# Fitting a minibinder to a Streptomyces polysaccharide lyase

How does a small helical protein hold a surface that is part oily and part polar? Our site, on a Streptomyces polysaccharide lyase, mixes aromatic rings and aliphatic side chains with charged groups and loop backbone. Nonpolar surface rewards being covered, but a polar group that gives up its water needs a partner in return. An 83-residue minibinder has to meet both demands. Every structure and binding effect here is computed, and none is measured.

The target, which may be one domain of the enzyme: MQRSDVRLLTPTTLVAALVLMTASPAHAAVEWDGDADNGGTAVFASVVCDDPSYVHQPDWNDGRGKIFGFTKAVGSERCEGLGIAGRNLTDGRTYWFGWESMTKTGNAQTVFQWKSWGTDAEQDQNYPVLMKVEDSRLKIWYVAPGEEWVSAGSVPWTPGTWNKIELGINAQASTGGSFALYVNGQLVADKHDVRTWDLKGNVPRWGTYGSTISAVESVHWVNGLKMGTARDDVDQ

The starting binder: QEEIDQEEFFAKLTEEEFEIFMNIKNKLEQMGFELNDKMMQVIYRAFGEFVEKHGKKGKISEEAVEALLAILVILLRKVEEEE

Predicted complex (target, then binder):
Amino acid sequence: MQRSDVRLLTPTTLVAALVLMTASPAHAAVEWDGDADNGGTAVFASVVCDDPSYVHQPDWNDGRGKIFGFTKAVGSERCEGLGIAGRNLTDGRTYWFGWESMTKTGNAQTVFQWKSWGTDAEQDQNYPVLMKVEDSRLKIWYVAPGEEWVSAGSVPWTPGTWNKIELGINAQASTGGSFALYVNGQLVADKHDVRTWDLKGNVPRWGTYGSTISAVESVHWVNGLKMGTARDDVDQ
Amino acid sequence: QEEIDQEEFFAKLTEEEFEIFMNIKNKLEQMGFELNDKMMQVIYRAFGEFVEKHGKKGKISEEAVEALLAILVILLRKVEEEE
């Protein structure tokens, strides 16, 4: 058995140098703090609530401070907060959104949309990423151009219980986009090879949406809204 | 007594009543109660009676809410003793 002591010293030196040269991650930053305590509905670019639906900011004495309550009245279609105040999003990157979510009841309702910014005439894809409560589940859908609905995942949903939501959307005008959903730390969806950015761009929408023929009220509470560069930035 | 379904119970509450319910529940948890299904049934029944008694013609008084909380503490302590 012959040993070569010279060879053992060179690799160790190179490894140490390589470790020191790794690129730092983009600084993890909360790019938007959309918590209700940070200015009420002024944190959104807009609020869309069909009369007599409304948004309010209760405090339930649980350490969350003010939360958003989106109430869709019987016979109304929606009550939603949309967009990031003072900011238009751009494609070519991943956006991470985080919030806590509770619904009063389990009746069918859309609780989140990644919605095209364009009018009906300007859009090719209305809402590429959509989250619905129905059938005792939170469901997440990919909605392709041409309104083809593709299930991307679901998780059991209990009304009256807070759930931690973390949603990453890689915004791409090509089919090279993706999105991932975590609920209470569990990976629920990890969808790839999808189009996530429409002609006029997209905007997040939180709240509750249902048909005007709905016979029931829906109420969706949202706390701790954040947008950032990485999942850890929006941790709940 | 029939078991109360949580979703049906919540659907009957106004937003003000639901907020009061959540405040009471949070205060009970802060006092150290580990609210199990049996305790939740006690809470649903007592809160349901409270809502019927204090019908909505204005804001429910803080004094009424404090009185309900005191009753619930007594009832839940009894449930703990039976377990």

The target's strands contribute Tyr54, His56, Thr71, Met102, Val219 and Trp221, while its loops carry Trp60, Lys104, Pro159 and their neighbours. Every replacement is made in the binder. Each mutant is built from, and compared with, the best design so far, which we call the template.

## The second helix and the target's tryptophans

Does changing glutamine 30 to glutamate hurt or help binding? It hurts, by prediction. Gln30 hydrogen-bonds to the backbone of the target's Asn61, whereas Glu30 finds no lasting partner, and new packing between the binder's Met22 and the target's Met102 does not compensate. Glutamate is nearly the same shape but lacks the amide hydrogen donor, and its charge may be unwelcome near the target's Asp62.

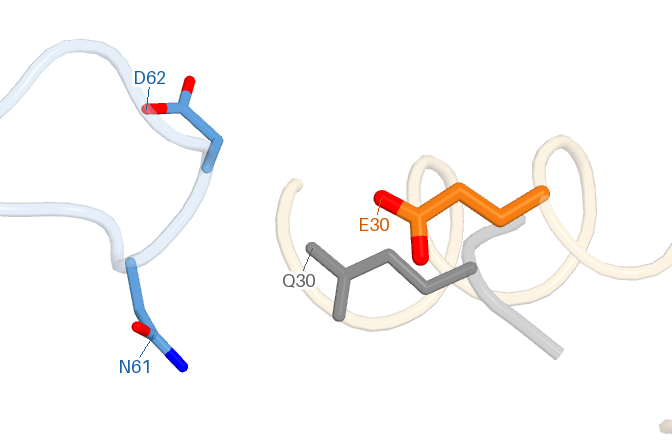
Glutamine 30 to glutamate beside the target's Asn61 and Asp62, with the old side chain gray, the new one orange and the target's residues blue. Throughout, dashed lines are the polar contacts of just the one model drawn; a bond that most other predictions lack is treated as absent in the text.

Does glutamate 7 to threonine, together with phenylalanine 18 to valine, do anything to binding at all? Yes, the computation says it weakens it. In the template, Glu7 of the first helix rests on the target's Thr105 and bonds to the Gly106 backbone, while Phe18 lies against the target's Trp60, Lys104 and Trp221. The mutant cannot be placed reliably on the target. Both new side chains are shorter, and either could be responsible.

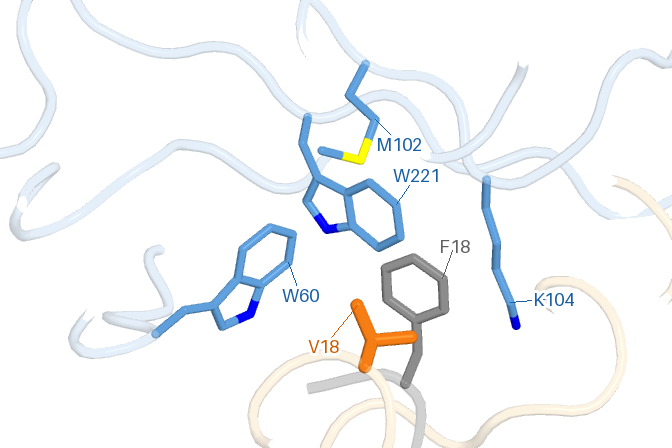
Phenylalanine 18 to valine among the target's Trp60, Met102, Lys104 and Trp221.

Is asparagine 23 to phenylalanine likely to make the binder stickier? No, likely less sticky. Asn23 leans on the target's Trp60, and we might expect a ring to lean on it better. Instead Phe23 settles against the target's Asn61. Perhaps the rigid ring cannot reach the tryptophan at a useful angle.

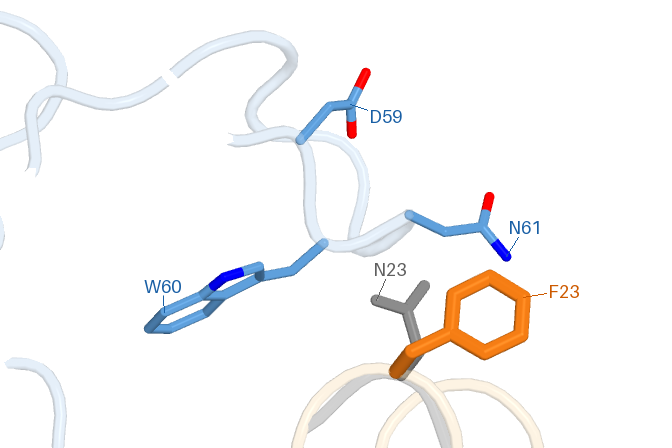
Asparagine 23 to phenylalanine near the target's Asp59, Trp60 and Asn61.

How does phenylalanine 18 to leucine alter the interaction? It is predicted to be greatly diminished. Where Phe18 meets the target's two tryptophans and Lys104, the leucine mutant has no trustworthy bound arrangement. Leucine is hydrophobic too, so this spot probably asks for something more, such as a broad, flat aromatic face.

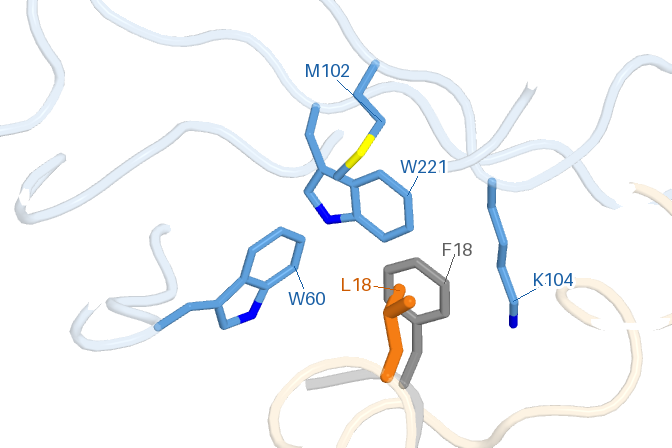
Phenylalanine 18 to leucine, with the target's Trp60, Met102, Lys104 and Trp221.

Is the phenylalanine 18 to isoleucine mutant going to bind worse? Yes, worse in the model. Ile18 keeps the ring's partners, and the first helix even gains contacts with the target's Thr158, Pro159 and Thr161. But along the second helix, Glu15 loses its bond to the target's Thr71, Glu19 leaves Pro58, and Asn23 leaves Trp60. The smaller side chain may seat the helix differently. Why isoleucine fares less badly than leucine is unclear from the contacts.

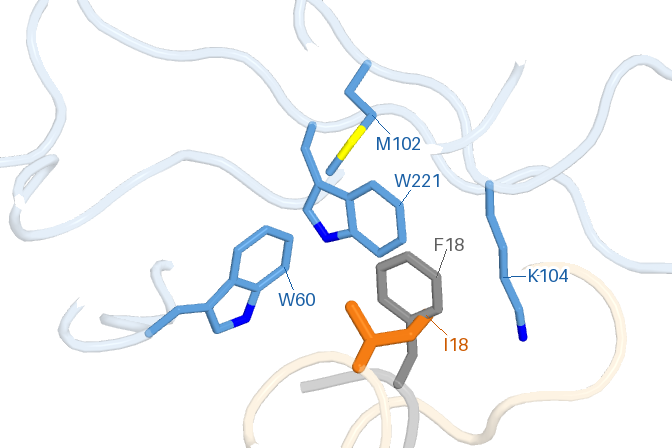
Phenylalanine 18 to isoleucine, with the target's Trp60, Met102, Lys104 and Trp221.

Does phenylalanine 18 to leucine hurt or help when paired with asparagine 26 to serine? The pair is predicted to hurt badly, and no dependable complex forms. Asn26 normally bonds to the backbone of the target's Trp60 and lies against Asp62. Serine may be too short for that job, but Leu18 alone already causes a large drop, so we learn little about position 26.

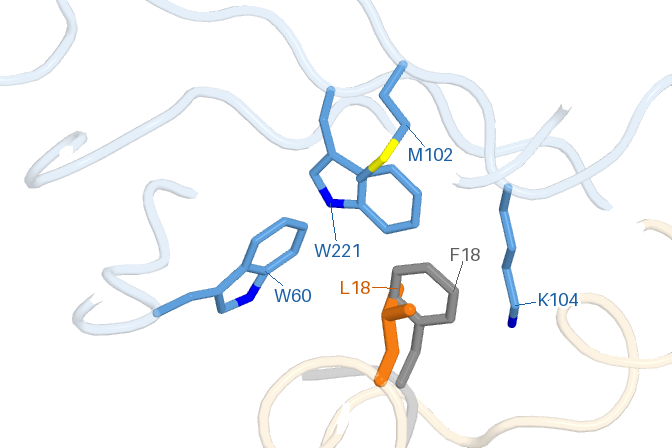
Phenylalanine 18 to leucine in the double mutant, with the target's Trp60, Met102, Lys104 and Trp221.

## The first helix, the connecting loop and the second helix

Do alanine 11 to arginine and leucine 13 to proline do anything to binding? Yes, they sharply weaken the predicted binding and leave the binder's placement uncertain. Ala11 only grazes the target's Thr105, while Leu13, in the loop between the helices, uses its backbone to hydrogen-bond to the target's Lys104. Proline restricts the backbone and has no amide hydrogen, so it could disturb that link, though arginine's charge near the lysine is another candidate.

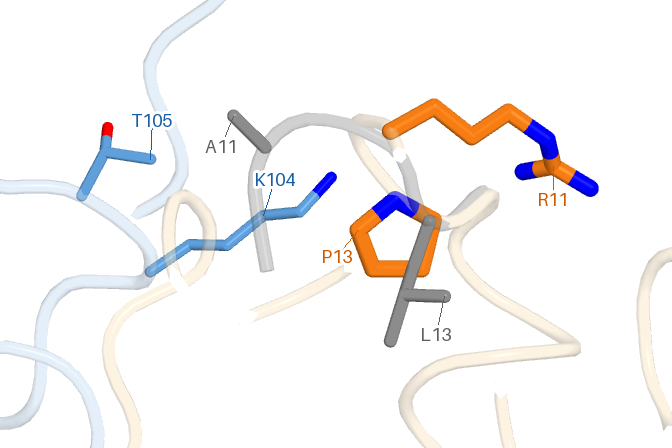
Leucine 13 to proline and alanine 11 to arginine, laid onto the template's pose beside the target's Lys104 and Thr105.

Are phenylalanine 18 to aspartate and glutamate 19 to arginine likely to make the binder stickier? No, likely far less sticky, with no convincing fit to the target. Aspartate puts a charge where the ring covered the target's tryptophans. Arginine reverses the charge of Glu19, which bonds to the target's His56 and lies on Pro58 and Trp60. Either could be costly.

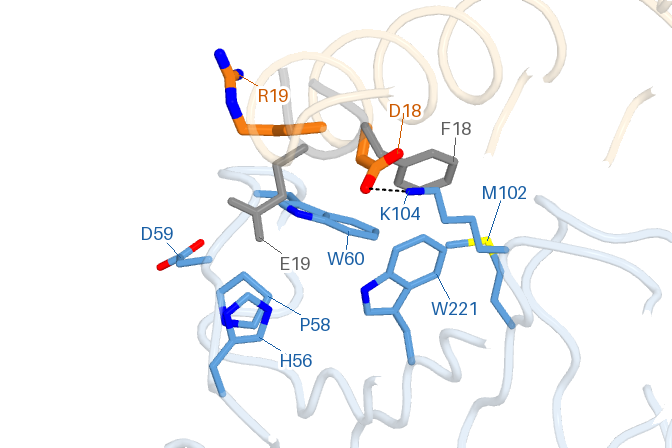
Phenylalanine 18 to aspartate and glutamate 19 to arginine, with the target's His56, Pro58, Trp60, Lys104 and Trp221.

How does asparagine 23 to serine alter the interaction? The modelled interaction is diminished. Asn23 rests on the target's Trp60, but Ser23 scarcely reaches it, and added packing of the binder's Met22 on the target's Met102 does not make up the difference. Serine seems too short here.

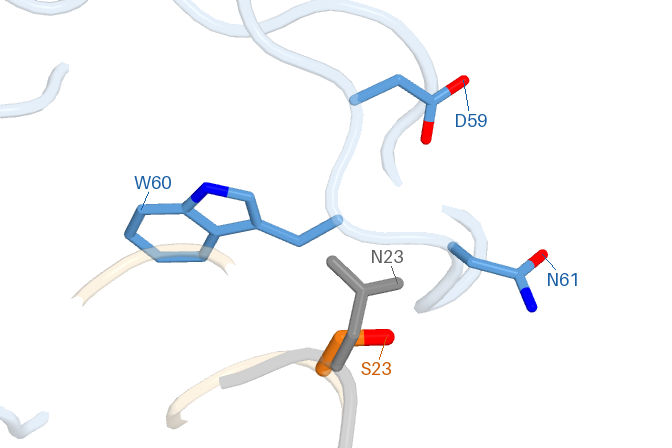
Asparagine 23 to serine near the target's Asp59, Trp60 and Asn61.

Is a mutant with glutamine 6 to tyrosine and alanine 11 to aspartate going to bind worse? Yes, worse by prediction, and its position on the target is unresolved. Gln6 bonds to the backbone of the target's Pro159, which a stiff tyrosine may be unable to do. Aspartate, beside the target's Thr105, also favors a helix less than alanine does. We cannot separate the effects.

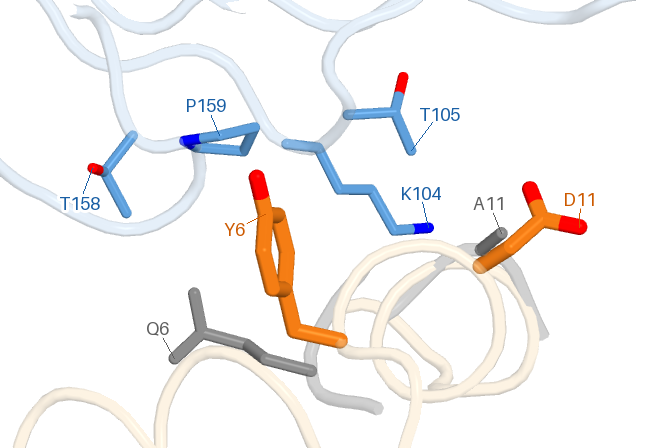
Glutamine 6 to tyrosine and alanine 11 to aspartate, with the target's Lys104, Thr105, Thr158 and Pro159.

Do glutamate 7 to arginine and phenylalanine 10 to glutamine hurt or help? They hurt a great deal in the computation, which finds no secure placement. The template has Glu7 at the target's Thr105 and Gly106, and Phe10 over its Gly160. Glycine leaves backbone exposed for a flat ring to cover. Losing that ring while reversing a nearby charge plausibly loosens the first helix.

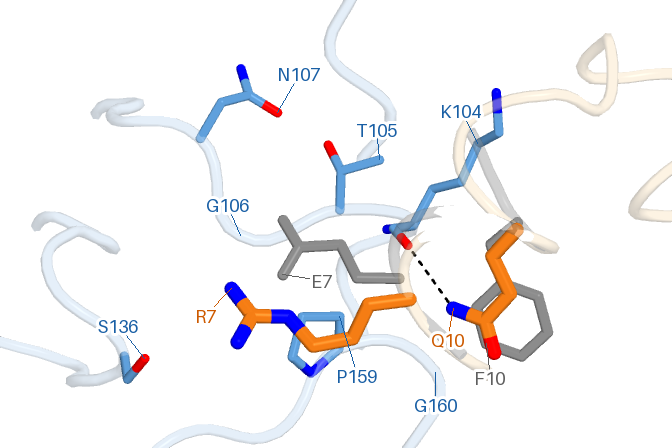
Glutamate 7 to arginine and phenylalanine 10 to glutamine, with the target's Lys104, Thr105, Gly106, Pro159 and Gly160.

Do glutamine 6 to arginine and asparagine 23 to methionine do anything to binding? Yes, they are predicted to strengthen it, and this mutant becomes the template. Arg6 keeps the bond to the target's Pro159 backbone and adds Gly160, as suits a long side chain rich in hydrogen donors. Met23 stays on the target's Trp60, offering a flexible, nonpolar surface. Meanwhile the binder's Glu19 gains a bond to the target's Trp221, Glu15 trades its Thr71 bond for packing on Val219, and Glu7 lifts off Thr105. The credit belongs to the pair.

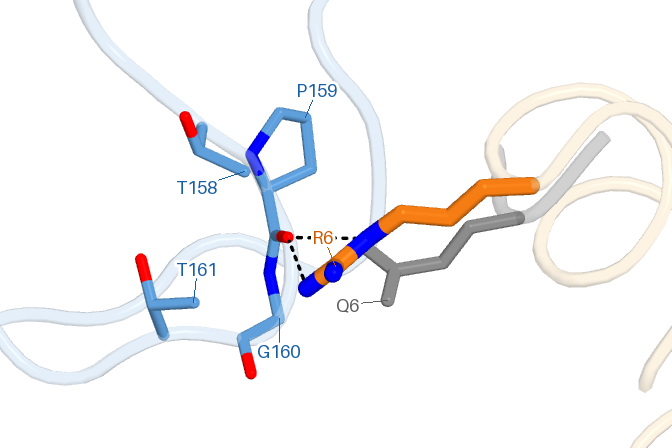
Glutamine 6 to arginine beside the target's Thr158, Pro159, Gly160 and Thr161.

## The faces of the helices and the target's strands

Are arginine 6 to tryptophan and glutamate 15 to aspartate likely to make the binder stickier? No, likely much less sticky, and no reliable complex emerges. Tryptophan can hardly reproduce arginine's bonds to the target's Pro159 and Gly160. Glu15 bonds to the target's Tyr54 and His56 and lies on His56 and Val219, whereas aspartate keeps the charge with less reach and less nonpolar surface. Both may contribute.

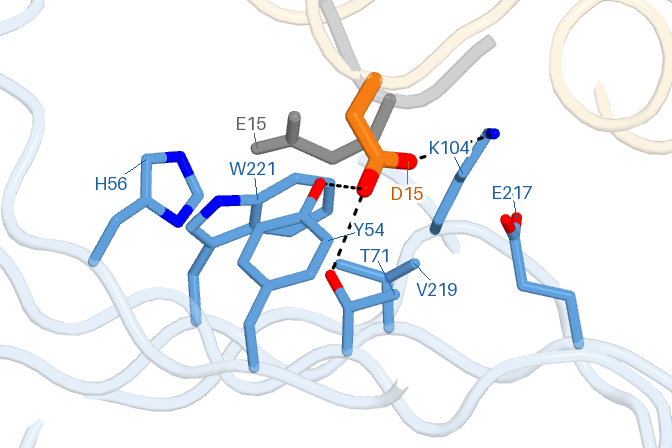
Glutamate 15 to aspartate, with the target's Tyr54, His56, Thr71, Glu217, Val219 and Trp221.

How do lysine 27 to arginine and methionine 40 to leucine alter the interaction? They leave the predicted interaction essentially unaltered, and the template stays. Neither position, in the second and third helices respectively, holds a lasting contact with the target before or after, and each replacement preserves the side chain's character.

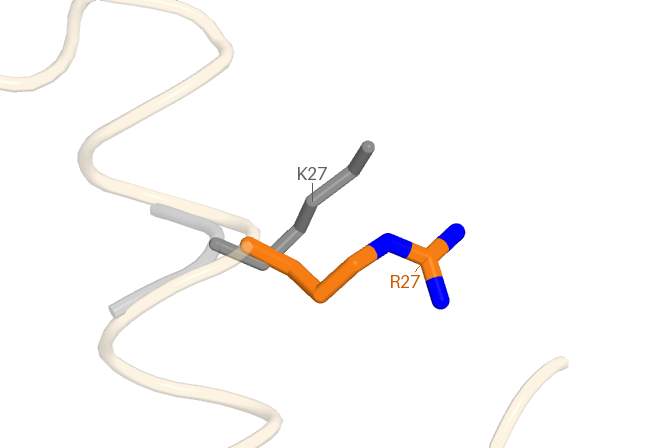
Lysine 27 to arginine, with no target residue near enough to be drawn.

Is a mutant with glutamate 7 to glutamine and methionine 23 to arginine going to bind worse? Yes, far worse in the model. Locally little looks amiss: Gln7 keeps the bond to the target's Gly106 backbone and adds packing on Thr105, and Arg23 still lies on Trp60. Elsewhere, the binder's Arg6 loses the target's Gly160, Glu15 loses Val219, and Phe18 loses a contact with Met102. The added positive charge may shift the whole binder, but these contacts do not settle the cause.

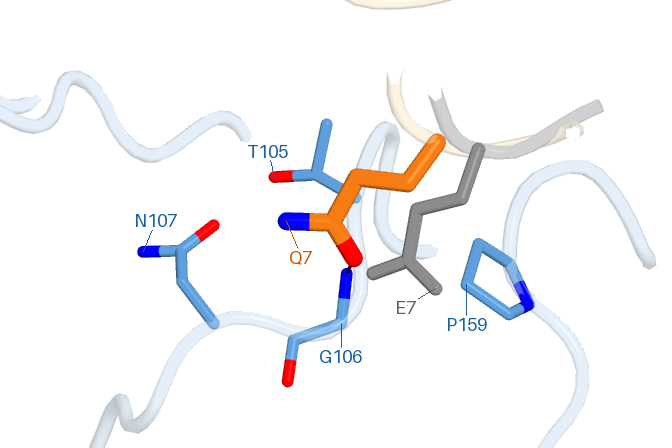
Glutamate 7 to glutamine, with the target's Thr105, Gly106, Asn107 and Pro159.

Do glutamate 7 to glycine and phenylalanine 10 to tyrosine hurt or help? They are expected to hurt. Tyr10 sits on the target's Pro159 and Gly160, which Phe10 only brushes in this template, and Glu15 gains contacts with the target's Tyr54 and Thr71. However, Gly7 gives up the bond to the target's Gly106, and Arg6 loses its backbone bonds to Pro159 and Gly160. Glycine may loosen the helix, or tyrosine may displace the arginine.

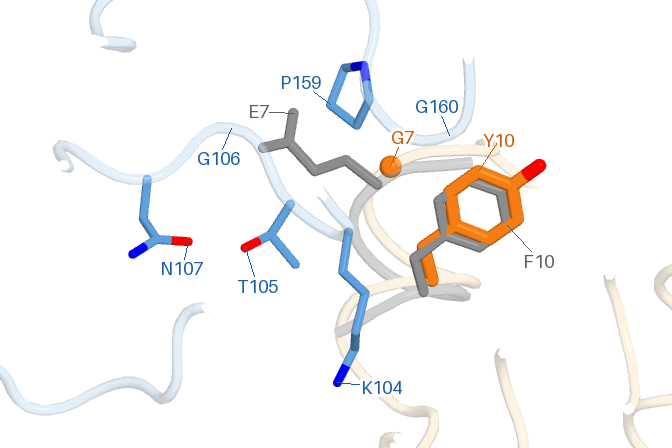
Phenylalanine 10 to tyrosine and glutamate 7 to glycine, with the target's Thr105, Gly106, Pro159 and Gly160.

Does glutamate 15 to valine do anything to binding at all? Yes, it greatly strengthens the predicted binding, and this mutant becomes the template. Val15 gives up the hydrogen bonds to the target's Tyr54 and His56 and keeps the packing on Val219, while the binder's Glu19 now lies against His56. Those bonds probably never repaid the cost of stripping water from a carboxylate near the target's Val219 and acidic Glu217. This reading also fits the aspartate mutant, which kept the charge.

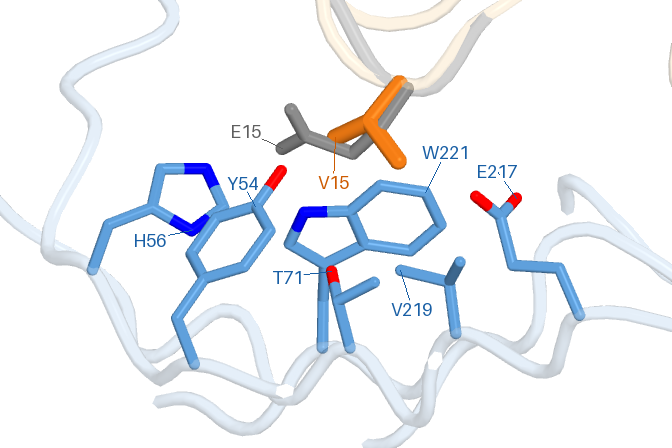
Glutamate 15 to valine, with the target's Tyr54, His56, Thr71, Glu217, Val219 and Trp221.

Are alanine 11 to lysine and glutamate 81 to lysine likely to make the binder stickier? No, binding is likely about unchanged, so the template stays. Lys11 rests on the target's Thr105, which alanine only skims, and position 81, in the fourth helix, has no stable target contact either way. Position 11 appears to tolerate a long, positive side chain, which casts more suspicion on the proline in the earlier Arg11 and Pro13 mutant.

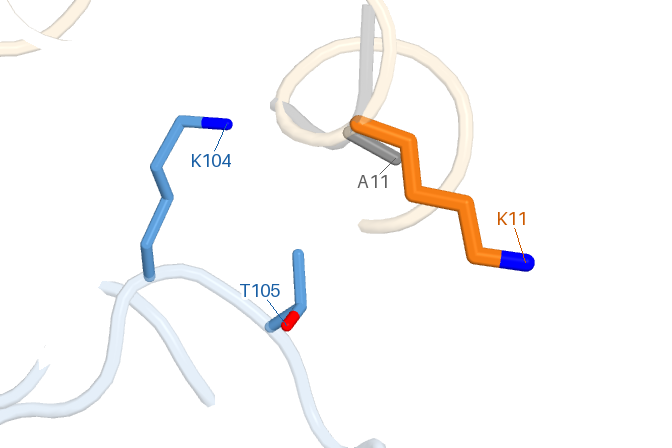
Alanine 11 to lysine beside the target's Lys104 and Thr105.

## The whole interface

The best design carries glutamine 6 to arginine, glutamate 15 to valine and asparagine 23 to methionine. It is predicted to bind far better than the start, and its interface is modelled with confidence.

Its sequence: QEEIDREEFFAKLTVEEFEIFMMIKNKLEQMGFELNDKMMQVIYRAFGEFVEKHGKKGKISEEAVEALLAILVILLRKVEEEE

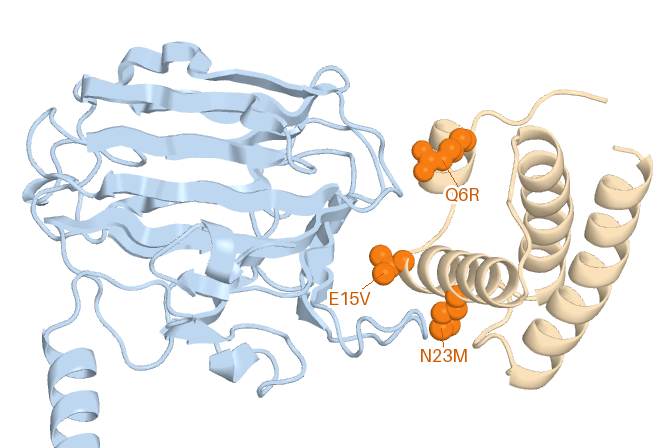
The final complex, with the target pale blue, the binder pale orange and the side chains that differ from the start as orange spheres.

So what does this target want? Along the binder's second helix, the predictions favor an aromatic Phe18 against the target's Met102, Lys104 and Trp221, a compact nonpolar Val15 on Val219, and flexible methionines at 22 and 23 on Trp60. Polar side chains hold the surroundings: the binder's Glu19 bonds to the target's His56 and Trp221, and the amides of Asn26 and Gln30 bond to the backbone of Trp60 and Asn61.

On the first helix, the predictions favor a long hydrogen donor such as Arg6 reaching the target's loop from Thr158 to Thr161, although its benefit is seen only together with Met23. The binder's Phe10 covers the target's Pro159 and Gly160, and the backbones of Phe10 and Leu13 bond to Lys104.

The predictions argue against an acid at binder position 15 or 30, an aliphatic stand-in for Phe18, and serine or phenylalanine at 23. Less certainly, because these replacements come in pairs, they discourage aromatic rings at 6, proline at 13, arginine at 19 or 23, and giving up Glu7.